The starting design is an 83-residue minibinder that lays its first helix against a helix of the target, an antibiotic biosynthesis monooxygenase from Microbacteriaceae, and reaches a loop toward the neighboring strands.

Target: MIVITGGVAVSPDEVAAISAAAADFAAECRKEAGNIDYRLSWDISEPNRIVLNEAWDDVPSYDLHTTQPHVAAWTTLIAAASLEAPAFTKYTATPYTP

Starting design: MSKEARKKKKELVFKYNKIADEVKKELGLKHLNVVFQVYKNENGFEAKFFPFDSSGPESDYPENRISFKSEEEFKEKLKEFLK

Folding the sequences together gives this model.
Amino acid sequence: MIVITGGVAVSPDEVAAISAAAADFAAECRKEAGNIDYRLSWDISEPNRIVLNEAWDDVPSYDLHTTQPHVAAWTTLIAAASLEAPAFTKYTATPYTP
Amino acid sequence: MSKEARKKKKELVFKYNKIADEVKKELGLKHLNVVFQVYKNENGFEAKFFPFDSSGPESDYPENRISFKSEEEFKEKLKEFLK
């Protein structure tokens, strides 16, 4: 299982426009083969920071996701609104089962 | 950043990423998620790689930016960046 978490701060006046696009984009990502989950959120403590949490079955599923036209289109929208470079961490993970 | 500066940045981002898409198609790389932030500076423009939800060869480049003064210079340098 591949888990990705990260985010980026956007201009505060872009939050409404980003929110309007984010729900449709995340829903499209959740339809992709091998997607376990895809969630975009605003950080409560920093409300202009968009946070991404995603999970994929395997590396091939995640790699295919990164090539999709809707991902490139979304990434361009965020790049236009962003104040900084994004920061992401990728994990190979197994669900915790105590 | 001022409202005018943010509007200008948005125009540059959409313009040069559209040009980048044309270059990728020319090179048979239309599948690559390579997106830039683009800024005007005193010497021209700078495109900085914007790795939002990305994987692949772009993360292996030692420099994450392209400095340029024209569309043609950007295209030329982008072709080298994508090699």

On the binder's helix, Arg6 and Lys10 form salt bridges with target Asp13 and Glu14. In its loop, Phe50 and Phe52 cover a largely hydrophobic patch, while Asp53 hydrogen-bonds to target Tyr38, Tyr62 and His65. All structures and outcomes here come from computation, not measurement. Substitutions always refer to the binder.

Problem: What does K10M/Q37F/S54P/S55T do across helix, strand and loop?

Solution: It is computed to be strongly unfavorable, with no reliable placement on the target. Methionine cannot keep the salt bridge to target Glu14, and proline restricts the loop, but neither can be singled out.

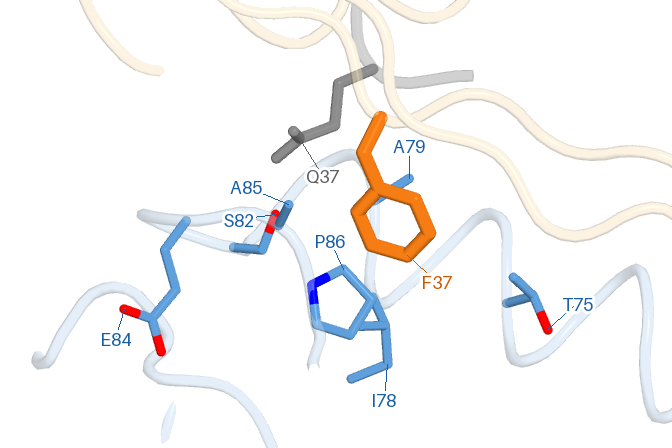
Q37F near target Ala79, Ser82 and Pro86, with the old side chain gray, the new one orange and target residues blue. Only one of the repeated predictions is pictured each time, with dashes for its possible hydrogen bonds; only those that persist from model to model count as bonds in the text.

Problem: How does adding a hydroxyl in the loop, F52Y, fare?

Solution: It is expected to hurt. Phe52 nestles among target Val8, Leu52, Trp74, Ile78, Pro86 and Phe88, whereas tyrosine only grazes target Thr75 and Phe88. This greasy pocket probably accommodates a hydroxyl poorly.

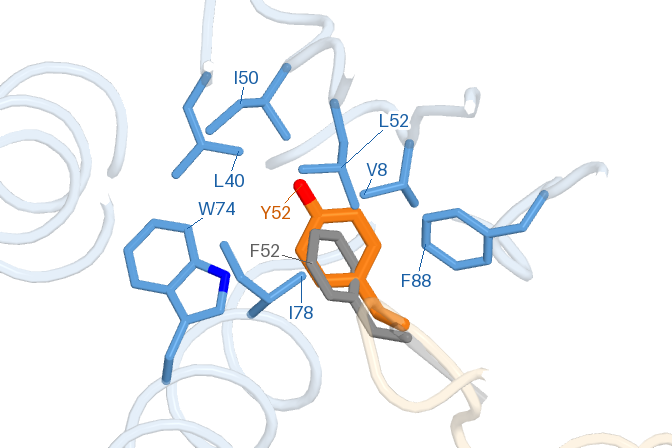
F52Y with target Val8, Leu52, Trp74 and Phe88.

Problem: What about K10M/P51I/F52M/S54T, mostly in the loop?

Solution: This mutant is expected to hurt badly. The binder shifts, Met10 lacks the salt bridge, Ile51 leaves target Pro86, and Met52 only brushes target Phe88. Thr54's new contact with target Thr66 apparently cannot compensate.

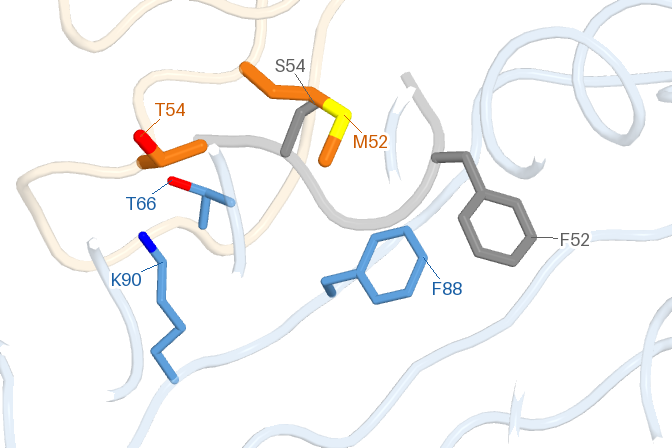
F52M/S54T with target Thr66, Phe88 and Lys90, the old binder overlaid on the new pose.

Problem: What happens when F50L replaces a loop ring with leucine?

Solution: The computed effect is very unfavorable. Phe50 spans target Val8, Thr75, Ile78, Ala79, Ser82 and Pro86. Leucine reaches only Ala79, suggesting that hydrophobicity without the ring's breadth is insufficient.

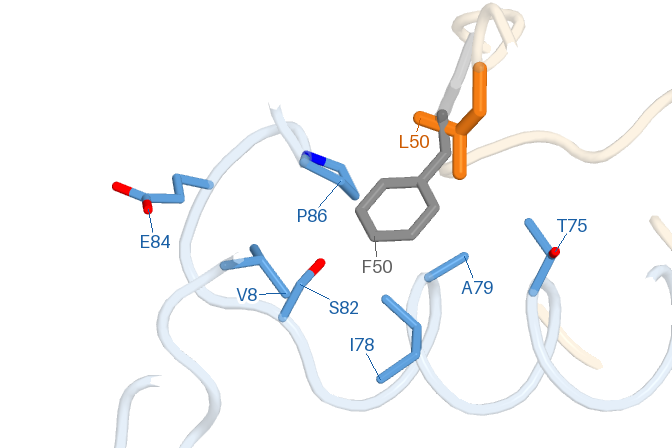
F50L with target Ile78, Ala79 and Pro86.

Problem: And isoleucine there, F50I?

Solution: It is computed to be unfavorable, though less so than leucine. Isoleucine retains target Thr75, Ala79 and Pro86, consistent with coverage of this patch being what matters.

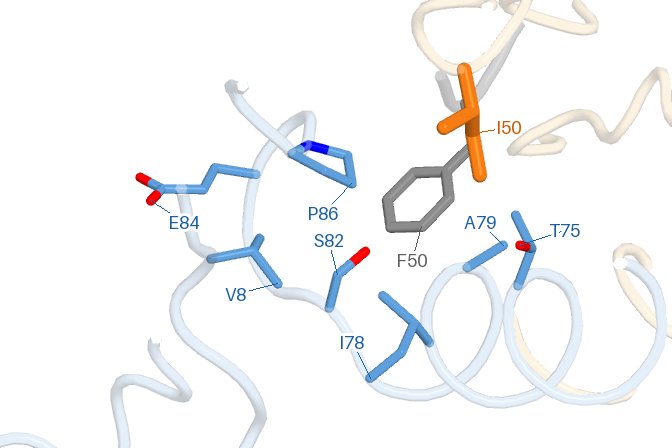
F50I with target Thr75, Ala79 and Pro86.

Problem: How does R6Q/N17M/N33H/F52H, in the helix and loops, compare?

Solution: It is expected to hurt greatly, and no dependable pose emerges. Removing the charge facing target Asp13 and making binder position 52 more polar could both contribute.

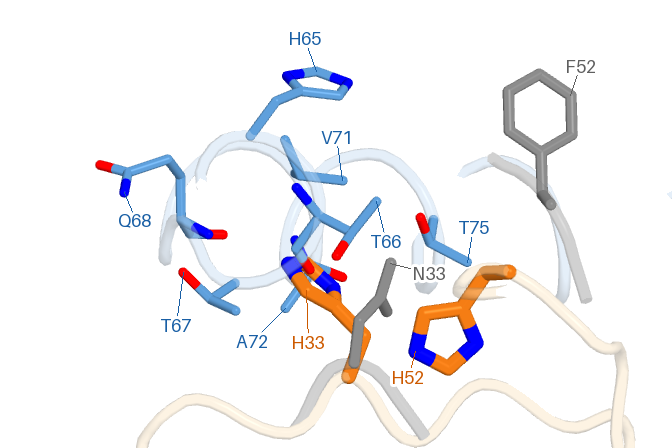
F52H/N33H overlaid on the earlier pose, near target Thr66, Val71 and Thr75.

Problem: What follows from V13F/Q37F/P51V/S54R, which adds rings to helix and strand?

Solution: The combination is computed to be highly unfavorable. Both new rings reach target Leu83, but the binder moves, and its positions 51 and 54 let go of target Pro86 and Lys90. The added packing may come at the loop's expense.

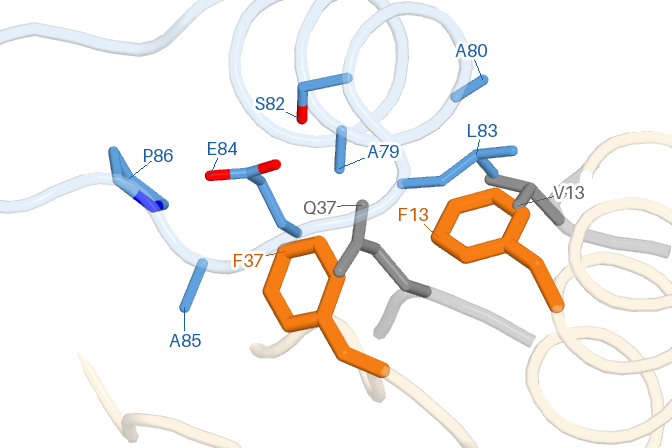
Q37F/V13F with target Ala79, Ala80 and Leu83.

Problem: Does trimming a loop side chain with V35A matter?

Solution: Yes, it is expected to hurt. Valine rests on target Thr75 and Thr76, while alanine reaches only Thr75. Binder Phe50 also loses that threonine, so valine may support the surrounding packing.

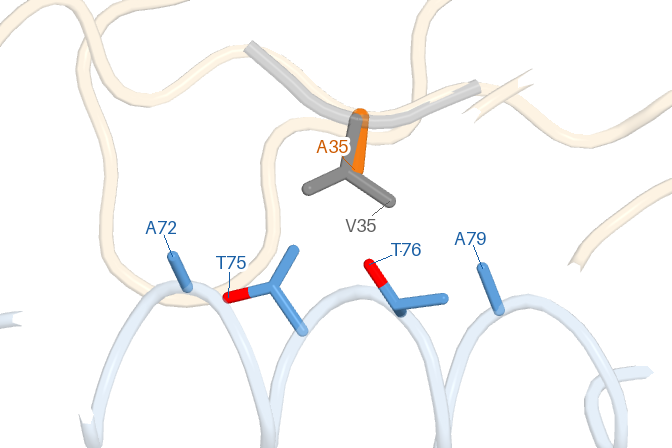
V35A with target Thr75 and Thr76.

Problem: What does F14W/V35L/F52D/D53V do as it moves the loop's negative charge?

Solution: It is computed to be markedly unfavorable. In a shifted pose, Trp14 adds target Leu77, but Asp52 abandons the hydrophobic pocket and Val53 cannot make aspartate's hydrogen bonds. The loop's chemistry seems mismatched at both positions.

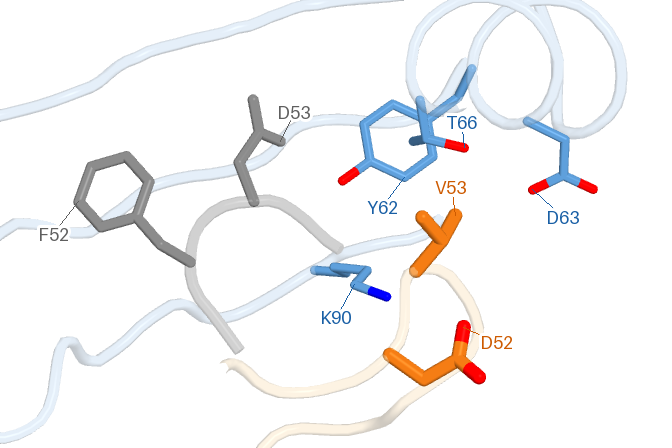
D53V/F52D with target Tyr62, Thr66 and Lys90, the old binder overlaid on the new pose.

Problem: How does R6Y/F14I/V35S/Q37I, spanning helix, loop and strand, fare?

Solution: This set is expected to hurt substantially. Tyr6 trades a salt bridge for packing and a hydrogen bond to target Glu14, and Ser35 bonds to target Thr76. However, the binder shifts and Ile14 merely skims target Ala80, so thinner packing along the target helix may contribute.

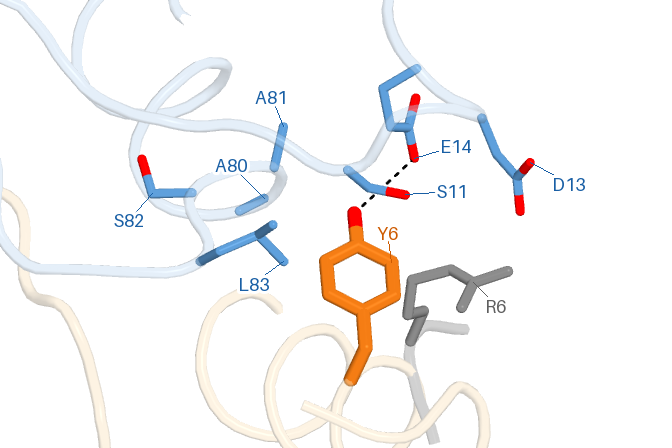
R6Y with target Ser11, Asp13, Glu14 and Leu83.

Problem: What if F50K puts a positive charge in the loop?

Solution: It is computed to be severely unfavorable. Lysine finds no lasting contact, the pose changes, and binder Phe52 loses target Leu52 and Trp74. A flexible, charged chain is probably a poor substitute for a broad nonpolar ring.

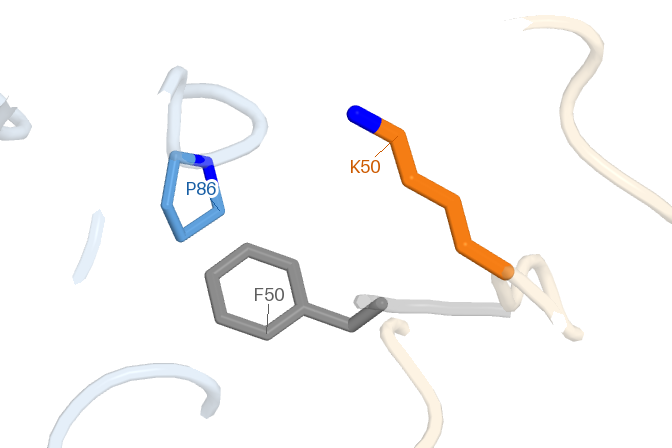
F50K with target Pro86, the old binder overlaid on the new pose.

Problem: What does K10L do alone on the helix?

Solution: It is expected to hurt sharply, leaving the binder's placement uncertain. Lysine both lies against target Ala80 and pairs with target Glu14. Leucine could supply only the packing, which suggests the charge matters.

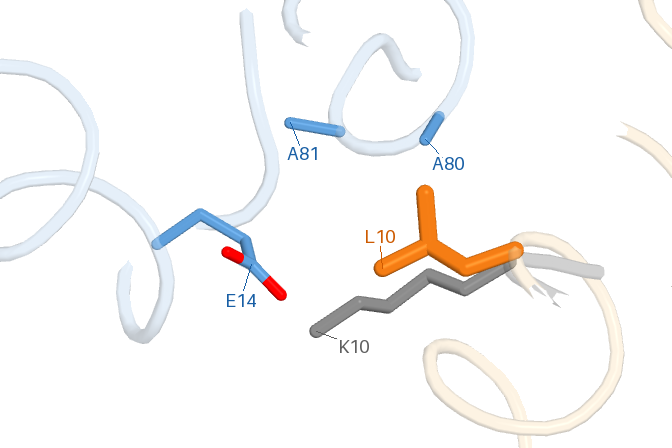
K10L overlaid on the earlier pose, near target Glu14 and Ala80.

Problem: How does K10M/V35L/P51T/F52Q, in helix and loops, turn out?

Solution: The mutant is computed to be very unfavorable, without a trustworthy pose. Losing Lys10's charge and replacing Phe52 with a polar amide are plausible causes, though they are not separated here.

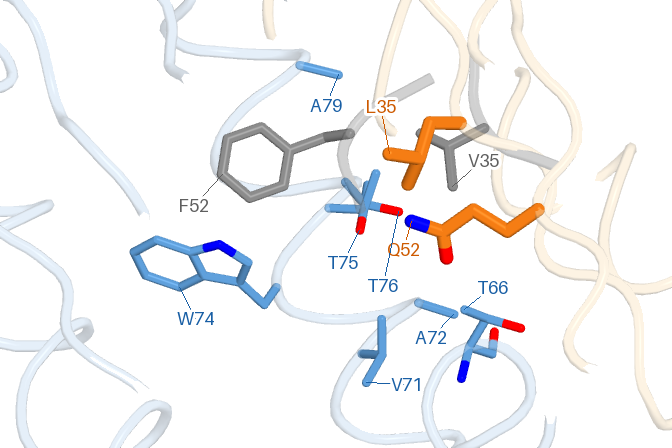
F52Q/V35L overlaid on the earlier pose, near target Trp74, Thr75 and Thr76.

Problem: What about shortening a polar helix residue with N17S?

Solution: It is expected to hurt considerably. Both side chains only graze target Thr76, yet the binder shifts and its Val35 leaves target Thr75 and Thr76. The contacts at position 17 do not explain this.

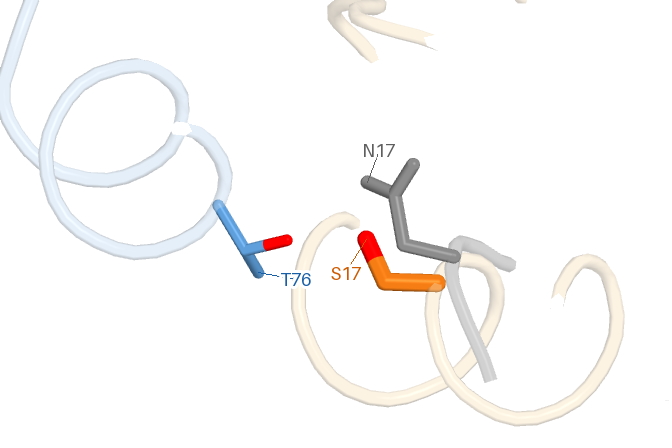
N17S with target Thr76.

Problem: What happens when S54G removes a loop side chain?

Solution: It is computed to be favorable and becomes the running best. The backbone hydrogen bond to target Lys90 survives, and binder Asp53 gains a backbone bond to target Tyr62. Target Thr66 now bonds with binder Asn33 instead of Ser55. Glycine's flexibility may let the loop settle more comfortably.

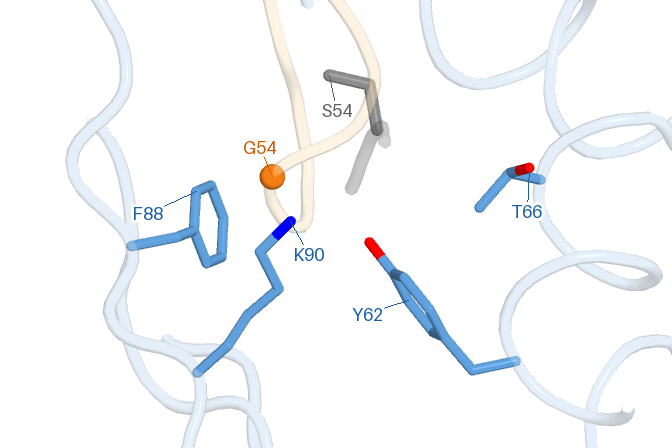
S54G with target Tyr62, Thr66 and Lys90.

Problem: With Gly54 carried forward, what does F14Y/P51A/F52M/G56P do to helix and loop?

Solution: It is expected to help, and all four substitutions join the running best. Tyr14 keeps target Thr76 and Ala80, while Met52 lies against target Thr75, Ile78, Pro86 and Phe88. Ala51 and Pro56 make little or no contact, but Gly54 gains a backbone bond to target Tyr62. No single substitution earns the credit, and F52M's appearance in an unfavorable mutant earlier suggests that context matters.

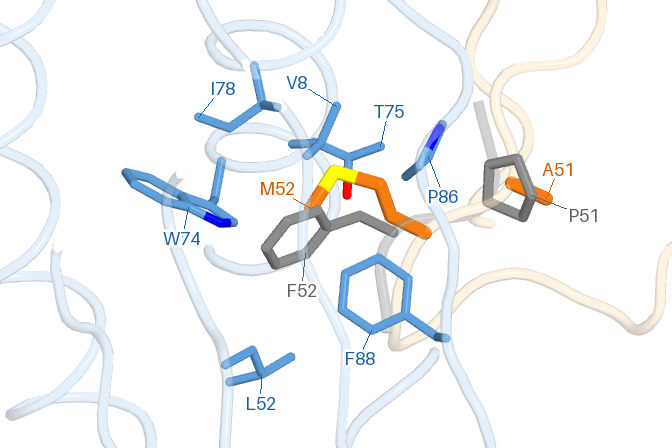
F52M/P51A with target Thr75, Ile78, Pro86 and Phe88.

Problem: On this background, how does R6I/K9Y/Y14D/M52H, mostly in the helix, fare?

Solution: It is computed to be strongly unfavorable, and no credible pose remains. It removes the side chains that bond to target Asp13 and the backbone of target Ala79 and Ser82, and makes two packing positions more polar. Any of these could matter.

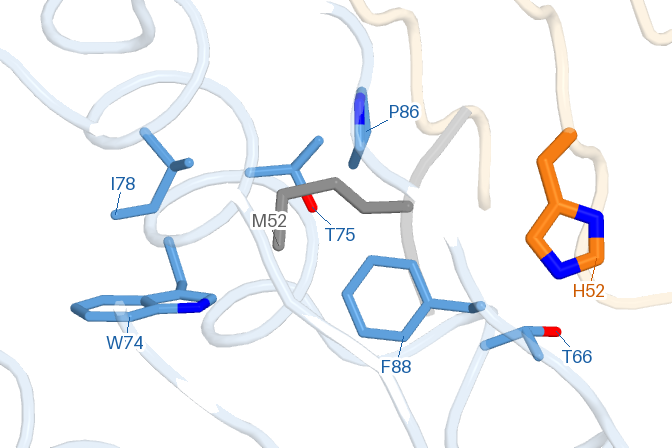
M52H overlaid on the earlier pose, near target Ile78, Pro86 and Phe88.

Problem: What does exchanging the loop's acid for histidine, D53H, do?

Solution: The exchange is expected to hurt a great deal. Aspartate sits near the like charge of target Glu54, and histidine hydrogen-bonds to that residue instead. But the bonds to target Tyr38, Tyr62 and His65 vanish, and that network apparently outweighs any relief from repulsion.

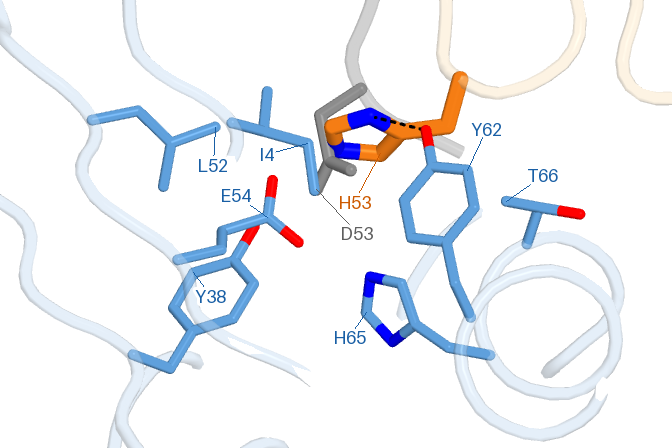
D53H with target Tyr38, Glu54, Tyr62 and His65.

Problem: What does a small loop hydroxyl, A51S, change?

Solution: Its computed effect is highly unfavorable. Neither residue touches the target much, but binder Met52 loses target Thr75, and Asp53 loses packing with target Leu52 and a bond to target Tyr62. Serine may act indirectly, by altering the loop's shape.

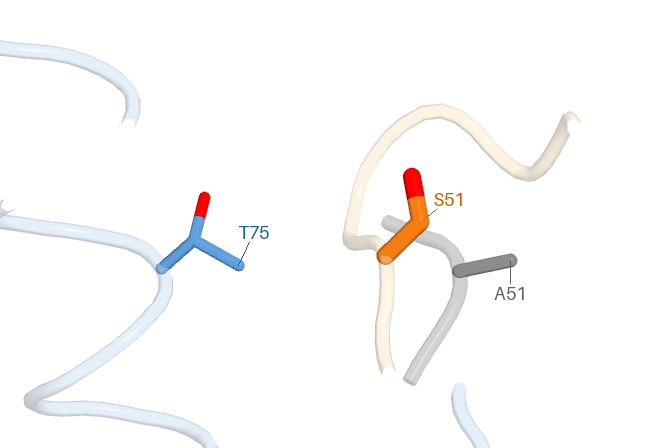
A51S with target Thr75.

The best design overall carries F14Y/P51A/F52M/S54G/G56P and has a confidently predicted interface: MSKEARKKKKELVYKYNKIADEVKKELGLKHLNVVFQVYKNENGFEAKFFAMDGSPPESDYPENRISFKSEEEFKEKLKEFLK

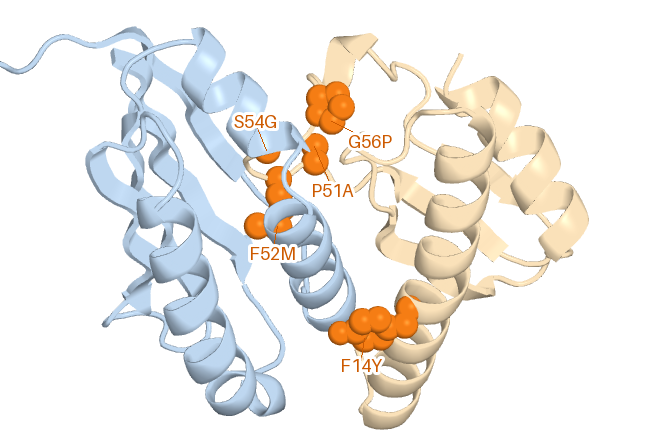
The final complex, with the target pale blue, the binder pale orange and side chains that differ from the start as orange spheres.

Against this target, the predictions favor a binder helix with positive Arg6 and Lys10 facing target Asp13 and Glu14, and Lys9 bonding to the target backbone. Of these, only Lys10 is tested alone. Binder Val13, an aromatic residue at 14 and Val35 cover the target helix from Thr75 to Ala80.

In the binder's loop, they favor a broad phenylalanine at 50, a nonpolar side chain at 52 (phenylalanine, or methionine with suitable neighbors), hydrogen-bonding aspartate at 53 and glycine at 54. They disfavor aliphatic or charged replacements at 50, polar groups at 52, leucine at 10 and trimming Val35. Serine at 17 or 51 is also best avoided, even though those positions hardly meet the target.